Engineer: The target is a protein-disulfide reductase from Nevskia that contains a DsbD domain, and the sequence here may be only one domain of it.
Target sequence: MNRLRSLLLPLSGLALALMASAPAAALDFGRKVNGADDLLSADQAFKLVSAIRSADGIHLNWAIEPGYYLYRQRFHVEPVVVGEGAGAAALAALKLPKGESKHDEHFGDVEIYKTQVEAVLPLARGAAAPTQLKVRWQGCAEAGVCYPPVTRVVDVIAAP
Starting binder: GEDYEFTEEERALMERFRPRYEEFFEEPEGERYYEPQGMTREEYFRLMFRINKREYREELRRQ

Here is the predicted structure of the unmutated complex.
Amino acid sequence: MNRLRSLLLPLSGLALALMASAPAAALDFGRKVNGADDLLSADQAFKLVSAIRSADGIHLNWAIEPGYYLYRQRFHVEPVVVGEGAGAAALAALKLPKGESKHDEHFGDVEIYKTQVEAVLPLARGAAAPTQLKVRWQGCAEAGVCYPPVTRVVDVIAAP
Amino acid sequence: GEDYEFTEEERALMERFRPRYEEFFEEPEGERYYEPQGMTREEYFRLMFRINKREYREELRRQ
């Protein structure tokens, strides 16, 4: 007496292996740098392109060249004191978006920005705004060279 | 790296900016900018000066 159960073979889904070969000609920016000619200056690599007062505060925007990045943890902003209301600008923490997590041979576990970043210095509605800010940032080439901090005094422009 | 010869004017400018780099190297983790790449402080300073010398000249002109 009979112990043959036919095993139904599972219908193995046909694994459609799409050979998605898209060899993008990506430049490898992780190479060691052996000469200065391959590196942009700090001002070429990291550009503070605007500082604009809006109702919620001052919006700062950086453009970041391909192959470069800025450290989230290395931003600093302080007002340049001019005239009335200077104390109102002194103390708000700079608001920055979440960055990309990176294990960096220079500083370990950090957050970085590529391409662009917007930071906001909060100001209360109607608060007097500084007309100038002293802004500090710091970044690296992906090739493994890290730049000294950059500090600039910039004019704050009213939103149209 | 490549051999690069600084002019006498560039060497004078380098000495005006050297103290800024010495302060930078004394900050916490200051060695992390040059040691992972196998550079000395002097090698790092010379590299950064060569890369940024146009901006350093401009900064000095604005004083």
């Amino acid at each position: 007496m009979n112990r043959l159960r036919s095993l139904l073979l599972p219908l193995s889904g046909l694994a459609l292996a799409l050979m998605a070969s898209a060899p993008a000609a990506a430049l490898d920016f992780g190479r060691k740098v052996n000469g200065a000619d391959d590196l942009l200056s700090a001002d070429q690599a990291f550009k503070l392109v605007s500082a604009i007062r809006s109702a919620d505060g001052i919006h700062l925007n950086w453009a970041i060249e391909p192959g470069y990045y800025l450290y989230r943890q290395r931003f600093h902003v302080e007002p340049v004191v001019v005239g009335e209301g200077a104390g109102a600008a002194a103390l708000a923490a700079l608001k920055l978006p979440k960055g990309e997590s990176k294990h960096d041979e220079h500083f370990g576990d950090v957050e970085i920005y590529k391409t662009q970043v917007e930071a906001v210095l909060p100001l209360a509605r109607g608060a007097a705004a500084p007309t100038q800010l002293k802004v500090r940032w710091q970044g690296c080439a992906e090739a493994g060279v890290c730049y000294p901090p950059v500090t600039r005094v910039v004019d704050v422009i009213a939103a149209p | 790296g490549e051999d690069y010869e600084f002019t006498e004017e560039e060497r004078a400018l380098m000495e005006r900016f050297r103290p800024r780099y010495e302060e930078f190297f004394e900050e916490p983790e200051g060695e992390r900018y040059y040691e992972p790449q196998g550079m000395t402080r002097e090698e790092y300073f010379r590299l950064m000066f060569r890369i940024n010398k146009r901006e350093y000249r401009e900064e000095l002109r604005r004083q």

Analyst: The structures and the binding outcomes discussed here are all computational estimates drawn from predicted interfaces; none of them has been measured.

Engineer: The first design pairs L47F with E55R, both in the binder's helix 3. Is binding preserved, improved or reduced?

Analyst: Reduced, and by a large margin, according to the predictions. L47 rests on the target's A36 and V145, and F47 reaches more of that greasy surface, adding V33 and L39. E55 hydrogen-bonds to the target's S41 and sits close to D43, a like charge. R55 turns that into a salt bridge with D43 but loses the S41 bond and comes near the target's R152, another positive charge. The binder also shifts its pose. The contacts gained don't explain so large a drop, and the pair can't say which swap is responsible. The starting binder remains the best design so far.

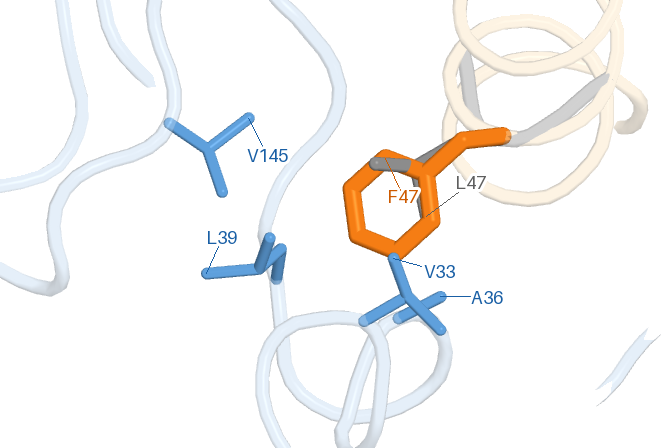
Close-up of L47F, with the old side chain gray, the new one orange and the target's V33, A36, L39 and V145 blue. In every panel, a dashed line is a polar contact in that particular model; only those that persist from model to model count as bonds in the text.

Engineer: Next, from that same starting binder, G1Q and E27R, both in loops. What is the expected binding outcome relative to the best design so far?

Analyst: Likely much impaired. Position 1 hardly matters to the contacts: G1 grazes the target's N34, and so does Q1. E27 is different, because it forms a salt bridge with the target's R136. R27 has no lasting contact, probably because two positive charges repel. The pose shifts as well, and the binder's R32 loses its hydrogen bond to the backbone of the target's H106, while P36 moves off that residue. The starting binder stays in place.

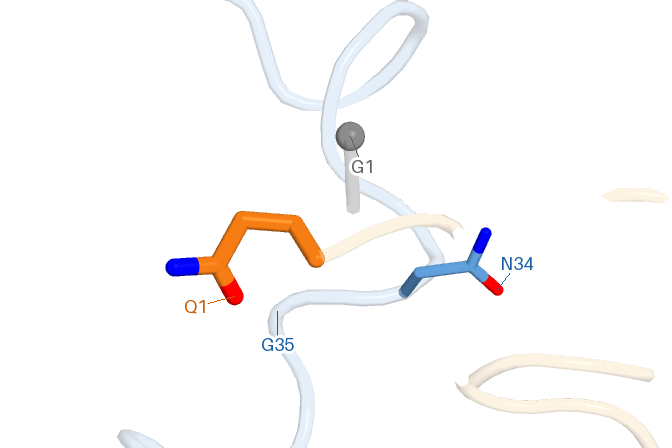
Close-up of G1Q, with the old side chain gray, the new one orange and the target's N34 and G35 blue.

Engineer: Now R32E in helix 2 with L47R in helix 3. Does this design still hold onto the target as well as before?

Analyst: No, it is predicted to hold on far less well. R32 hydrogen-bonds to the backbone of the target's E105 and H106 while lying against H106 and F107. E32 keeps the lying-against part but loses both hydrogen bonds. At 47, leucine's contact with A36 and V145 shrinks to a light touch on V145, and the binder's R50 and I51 also come away from A36. A plausible reading is that a charged side chain is a poor match for the nonpolar surface under position 47. The two swaps aren't separated, and neither is kept.

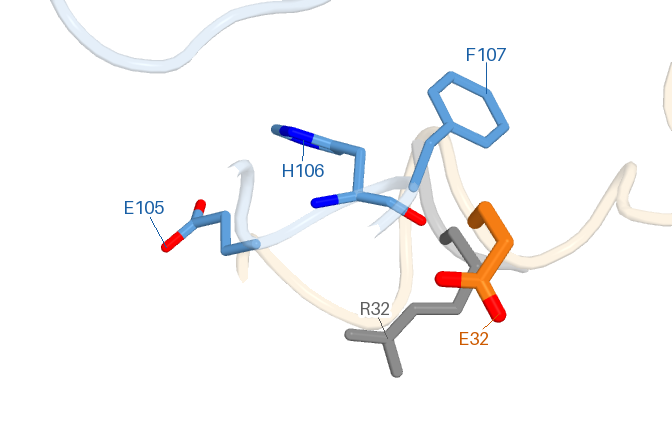
Close-up of R32E, with the old side chain gray, the new one orange and the target's E105, H106 and F107 blue.

Engineer: What about Y21E in helix 1 together with M48I in helix 3? Is binding preserved, improved or reduced?

Analyst: Strongly reduced in the predictions. Y21 rests on the target's P148, and E21 finds no dependable partner there. M48 covers Y147 and P148, whereas I48 keeps only P148. The likely reason is that both swaps thin out the cover over this proline-rich edge, one by adding charge and the other by changing the side chain's shape. The binder settles in a different pose altogether, so the comparison is loose. The starting binder is still the best design so far.

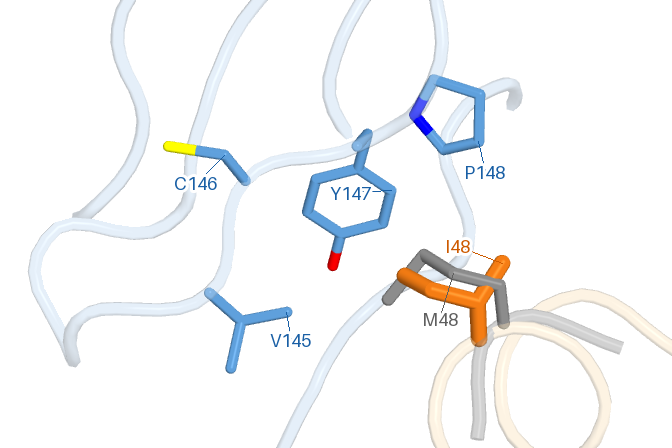
Close-up of M48I, with the old side chain gray, the new one orange and the target's V145, C146, Y147 and P148 blue.

Engineer: Y33S in helix 2 and I51N in helix 3 come next. What is the expected outcome against the best design so far?

Analyst: Likely impaired, and badly. Y33 lies against the target's F107, and I51 sits among A36, L39 and S41. With S33 and N51 in place, the model can't settle the binder on the target with any certainty, so there are no new contacts to read. My inference is that losing an aromatic ring and a greasy side chain together leaves too little nonpolar contact, though either swap could be the main cause. Nothing carries forward.

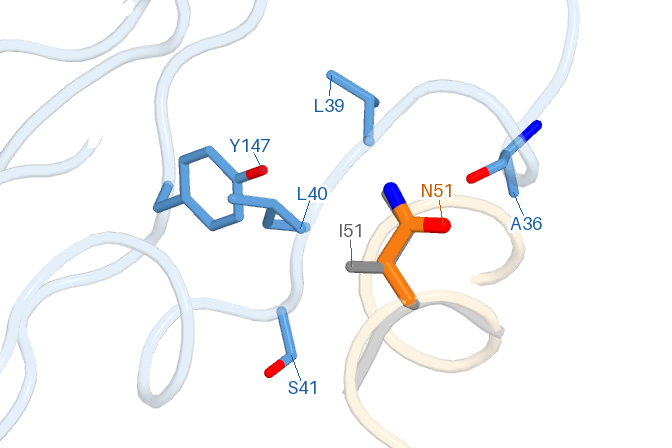
Close-up of I51N, with the old side chain gray, the new one orange and the target's A36, L39, L40, S41 and Y147 blue.

Engineer: Then E29Y in a loop, plus E35R in helix 2. Does the binder still hold on as well as before?

Analyst: Yes, about equally well by prediction. E29 makes a salt bridge with the target's R74 and rests on F107. Y29 gives up the salt bridge and only grazes F107. Position 35 has no lasting contact with either residue. The pose shifts a little. Perhaps the bond to R74 is worth little here, but compensation elsewhere can't be excluded. With no gain, the starting binder stays the reference.

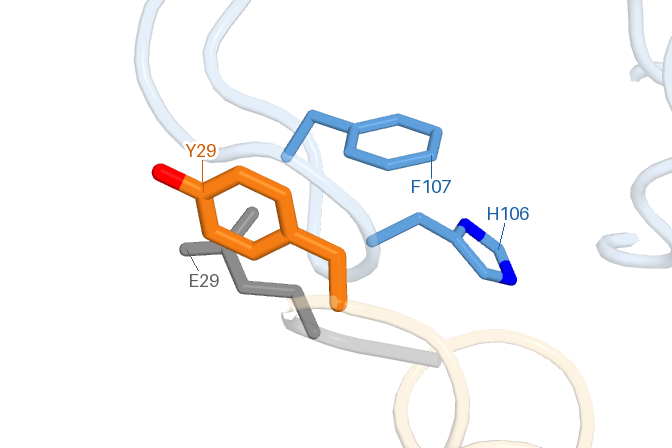
Close-up of E29Y, with the old side chain gray, the new one orange and the target's H106 and F107 blue.

Engineer: Now E2Y, in the loop near the start of the chain, with L47I in helix 3. Preserved, improved or reduced?

Analyst: Reduced, the predictions say. E2 only grazes the target's N34, while Y2 lies against F29, so that end gains a contact. L47 loses ground: its hold on A36 and V145 becomes a slight touch on A36 from I47. Isoleucine is just as greasy as leucine, so the difference may be one of shape. The pose moves too, and the effect of E2Y isn't isolated. Neither swap is retained.

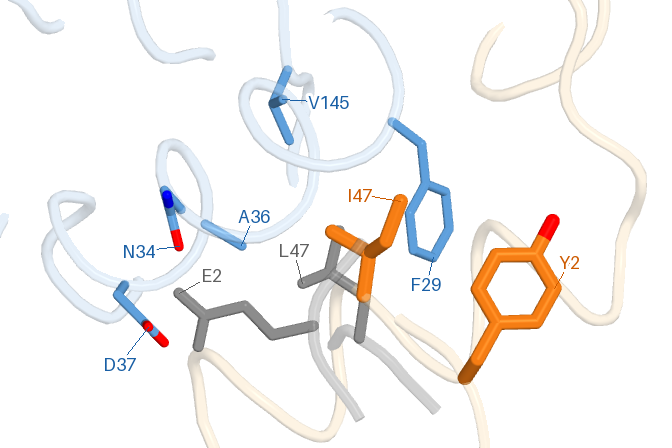
Close-up of L47I and E2Y, with the old side chains gray, the new ones orange and the target's F29, N34, A36, D37 and V145 blue.

Engineer: E2Y again, this time with E55A in helix 3. What binding outcome is expected relative to the best design so far?

Analyst: Likely impaired. Y2 now merely brushes the target's V33. A55 still rests on D43 and removes the like charge beside it, but it can't make E55's hydrogen bond to S41. That lost bond may outweigh the relief from repulsion, although E2Y is present and could contribute. The starting binder stands.

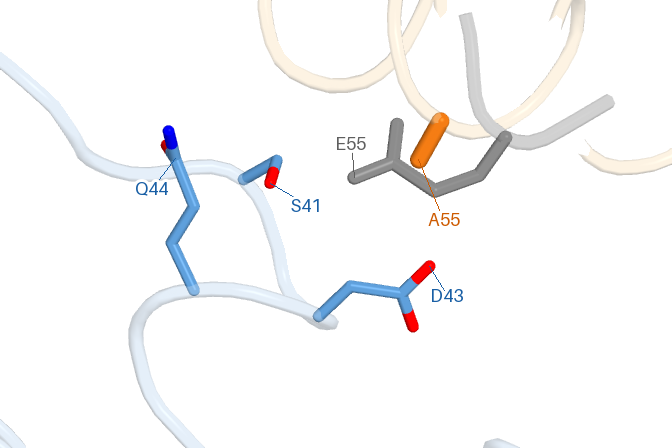
Close-up of E55A, with the old side chain gray, the new one orange and the target's S41, D43 and Q44 blue.

Engineer: And E2Y with E55N? Asparagine is polar but uncharged. Does that design hold on as well?

Analyst: No, it is modelled as holding on far less well. Y2 has no lasting contact this time. N55 keeps the hydrogen bond to the target's S41 and the contact with D43, without the like charge. On paper that looks favorable, so the local contacts don't explain the large loss. The pose shifts, and the fault can't be assigned to either swap. The starting binder is still the one to build on.

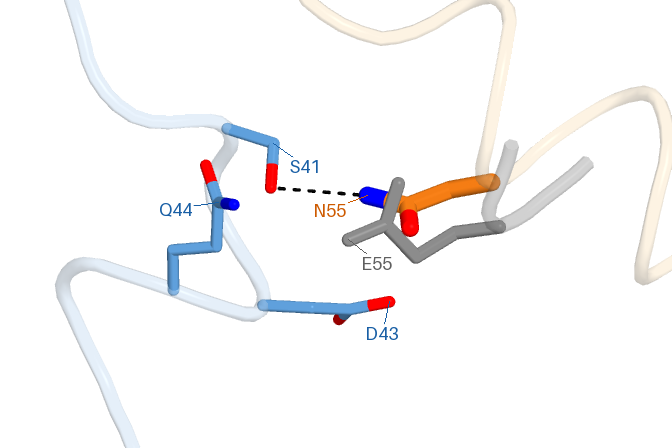
Close-up of E55N, with the old side chain gray, the new one orange and the target's S41, D43 and Q44 blue.

Engineer: Next, F24W in helix 1 with I51V in helix 3. Is binding preserved, improved or reduced?

Analyst: Improved, as predicted. F24 rests on the target's P148 and P149, and W24 covers the same two prolines with a larger aromatic surface. I51 touches A36, L39 and S41; V51 keeps all three and adds Y147. A likely reason is fuller nonpolar contact, but the pair doesn't show which swap matters more. Both carry forward, so the best design so far now has W24 and V51.

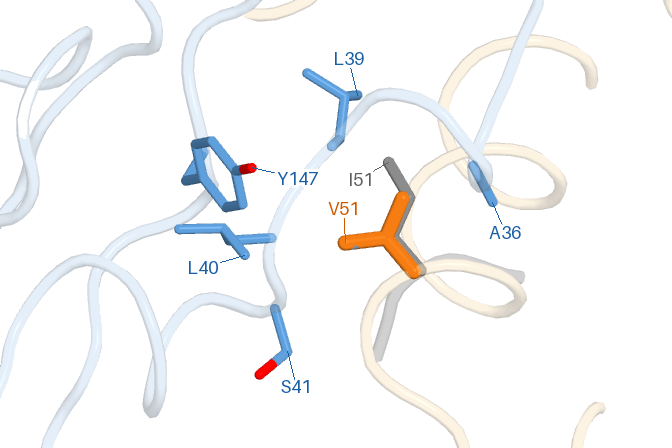
Close-up of I51V, with the old side chain gray, the new one orange and the target's A36, L39, L40, S41 and Y147 blue.

Engineer: On that design, E27Y in the loop and Y44M in helix 3. What is the expected outcome?

Analyst: Likely impaired by a wide margin. E27 pairs with the target's R136 through a salt bridge, and Y44 hydrogen-bonds to the backbone of C146. Neither Y27 nor M44 can supply the same interaction: tyrosine lacks the negative charge, and methionine lacks the hydroxyl. That may be why the model finds no trustworthy placement for this binder, though the two losses can't be told apart. The design with W24 and V51 is unchanged.

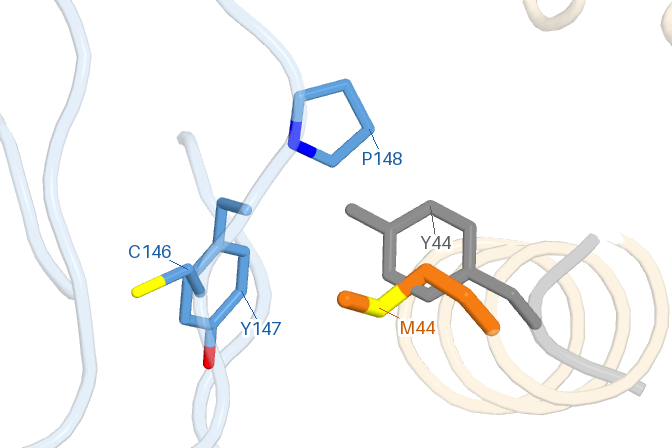
Close-up of Y44M, with the old side chain gray, the new one orange and the target's C146, Y147 and P148 blue.

Engineer: R32Q in helix 2 with E55N in helix 3. Does it still hold on as well as before?

Analyst: No, less well by prediction. Q32 still lies against the target's H106 and F107 but drops R32's hydrogen bonds to the backbone of E105 and H106. N55 touches D43 and this time loses the bond to S41. L47 gains contact with V33, while V51 leaves S41. The lost hydrogen bonds are the likeliest reason, spread across both positions. R32 and E55 remain.

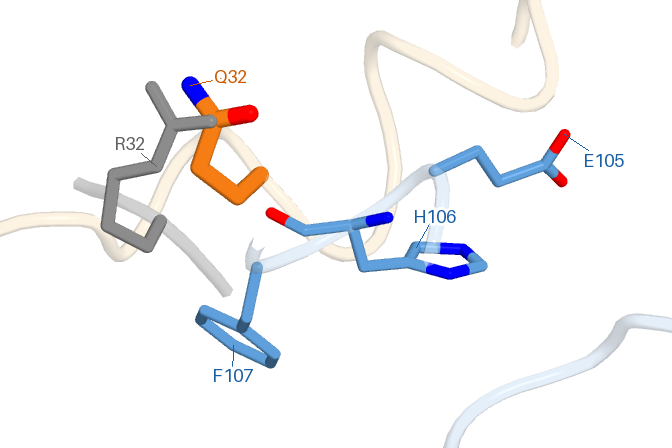
Close-up of R32Q, with the old side chain gray, the new one orange and the target's E105, H106 and F107 blue.

Engineer: L47F returns, now with E55D, both in helix 3. Preserved, improved or reduced?

Analyst: Improved, on the predictions. In the current design L47 rests only on the target's A36; F47 spreads over G35, A36, L39 and V145. D55 keeps the hydrogen bond to S41 and adds bonds to the backbone of A42 and D43, even though it is still a like charge beside D43. The gain plausibly comes from more nonpolar cover plus more hydrogen bonds, in unknown shares. Both swaps carry forward, joining W24 and V51.

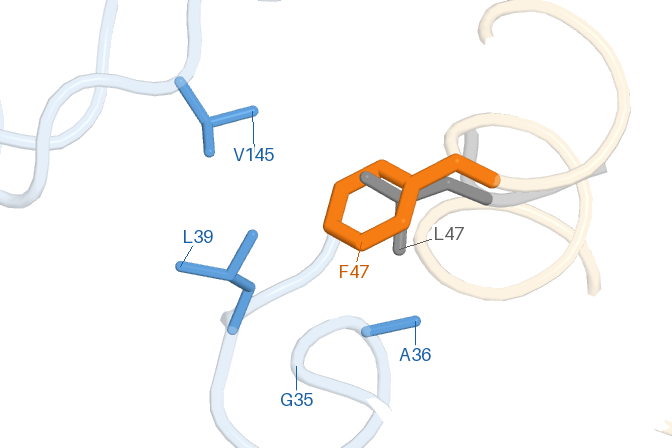
Close-up of L47F, with the old side chain gray, the new one orange and the target's G35, A36, L39 and V145 blue.

Engineer: From there, E22D in helix 1 and R50K in helix 3. What is the expected outcome relative to the best design so far?

Analyst: Likely comparable. Position 22 has no lasting contact before or after. R50 rests on the target's A36 and forms a salt bridge with D37; K50 keeps the positive charge but only skims A36, and the salt bridge is gone. This suggests that the bond to D37 adds little in this setting. There is no gain to keep, so E22 and R50 stay.

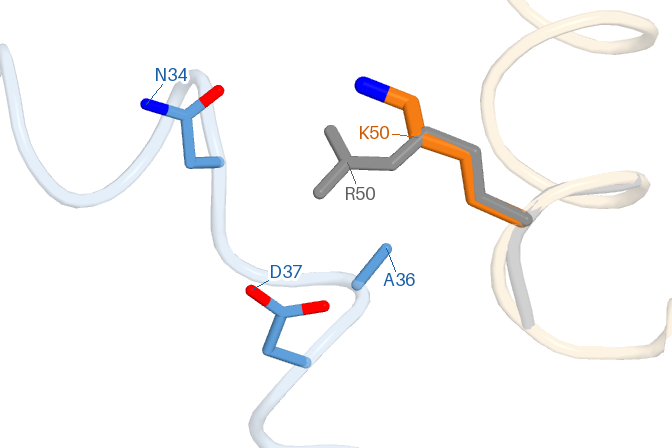
Close-up of R50K, with the old side chain gray, the new one orange and the target's N34, A36 and D37 blue.

Engineer: Y4S in a loop, with Y33E in helix 2. Does this one hold on as well?

Analyst: No, it is expected to hold on less well. Position 4 has no lasting contact in either form. Y33 now rests on the target's F107, Q138 and P149, and E33 only brushes H106. Nearby, R32 loses its bond to the backbone of E105, Q37 its bond to H106, and R50 its salt bridge with D37. A charged side chain probably can't replace an aromatic ring against this surface. The best design so far is unchanged.

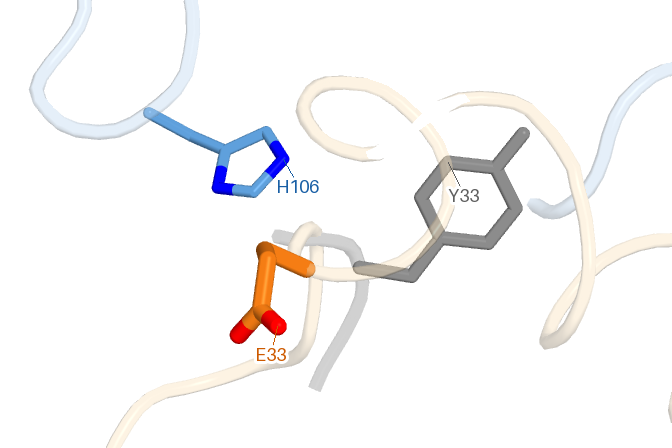
Close-up of Y33E, with the old side chain gray, the new one orange and the target's H106 blue.

Engineer: Y21F in helix 1 and D55N in helix 3. Is binding preserved, improved or reduced?

Analyst: Much reduced, by prediction. F21 keeps the contact with the target's P148. N55 keeps the hydrogen bond to S41 and the contact with D43, but loses D55's bonds to the backbone of A42 and D43. Those lost bonds are a reasonable suspect, yet Y21F comes along and its share is unknown. Y21 and D55 stay.

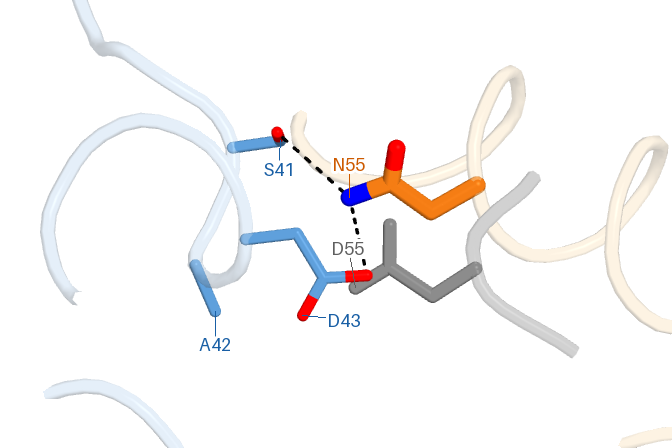
Close-up of D55N, with the old side chain gray, the new one orange and the target's S41, A42 and D43 blue.

Engineer: W24M in helix 1, with E29G in the loop. What outcome is expected?

Analyst: Likely comparable to the best design so far. M24 still covers the target's P148 and P149. G29 loses both the salt bridge with R74 and the contact with F107. E27 also lets go of R136, and R32 drops its backbone bonds, while Y33 gains a hydrogen bond to Q138 and the binder's E59 a salt bridge with R152. Perhaps the gains offset the losses. W24 and E29 are kept.

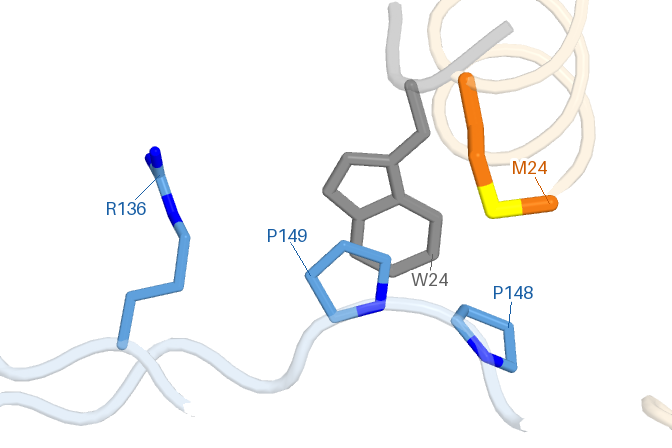
Close-up of W24M, with the old side chain gray, the new one orange and the target's R136, P148 and P149 blue.

Engineer: And W24M with R32S in helix 2? Does the binder hold on as well as before?

Analyst: No, far less well in the models. M24 again covers P148 and P149. S32 reaches nothing lasting, so the hydrogen bonds to the backbone of the target's E105 and H106 and the contact with F107 all go. P36 leaves E105, Q37 loses H106, and F47 loses V145. Since W24M also appears in a design that holds level, R32S is the likelier culprit, perhaps because serine is too short. That remains an inference, and neither swap is adopted.

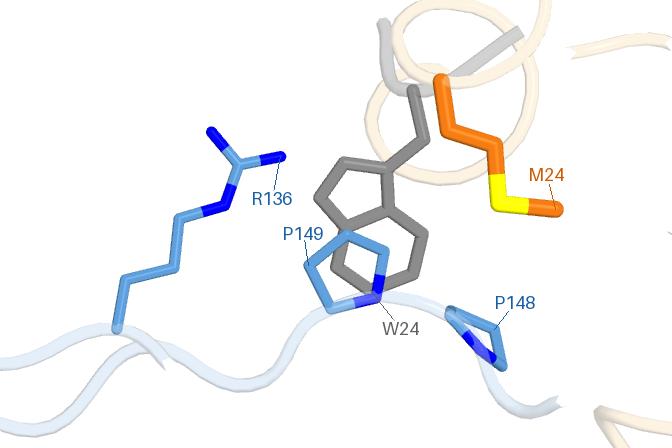
Close-up of W24M, with the old side chain gray, the new one orange and the target's R136, P148 and P149 blue.

Engineer: Which design stands as the overall best?

Analyst: The one carrying F24W, I51V, L47F and E55D, which is predicted to bind far better than the starting binder.
Final binder: GEDYEFTEEERALMERFRPRYEEWFEEPEGERYYEPQGMTREEYFRFMFRVNKRDYREELRRQ

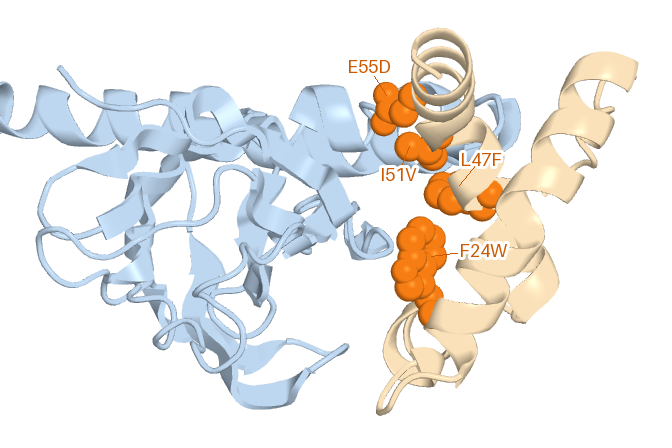
The whole final complex, with the target pale blue, the binder pale orange and the side chains that differ from the start shown as orange spheres.

Engineer: So what does this target want from a binder?

Analyst: The predictions favor a greasy face framed by a few well-placed polar groups. On helix 3, position 47 wants a large nonpolar side chain over the target's G35, A36, L39 and V145. Phenylalanine is in the best design, though it also appears in a poor one beside R55, so it needs the right neighbor. Arginine and isoleucine at 47 both come with losses. Position 51 suits valine or isoleucine; asparagine appears only in a failed pair.

Over the target's P148 and P149, position 24 takes a large nonpolar side chain: tryptophan is in the best design, and methionine can hold level. Y21 and M48 add cover at P148, and Y33 gives an aromatic surface against F107. Designs with a glutamate at 21 or 33, or a serine at 33, do worse, so charged or very small replacements there look risky.

Among the polar positions, R32 is the clearest to keep: glutamate, glutamine and serine all accompany losses, even where some contact with F107 survives. Position 55 favors aspartate, which reaches S41 and the backbone of A42 and D43. Asparagine, alanine and arginine there all sit in weaker designs, always beside another swap. Y44, bonded to the backbone of C146, is best left alone, since its one replacement comes in a failed pair.

The salt bridges deserve less faith. E29 and R50 can lose theirs with little predicted change. E27 is less certain: replacing it accompanies large losses, yet one design holds level without its bond to R136. Keeping it is the cautious choice, and a positive charge facing R136 is best avoided.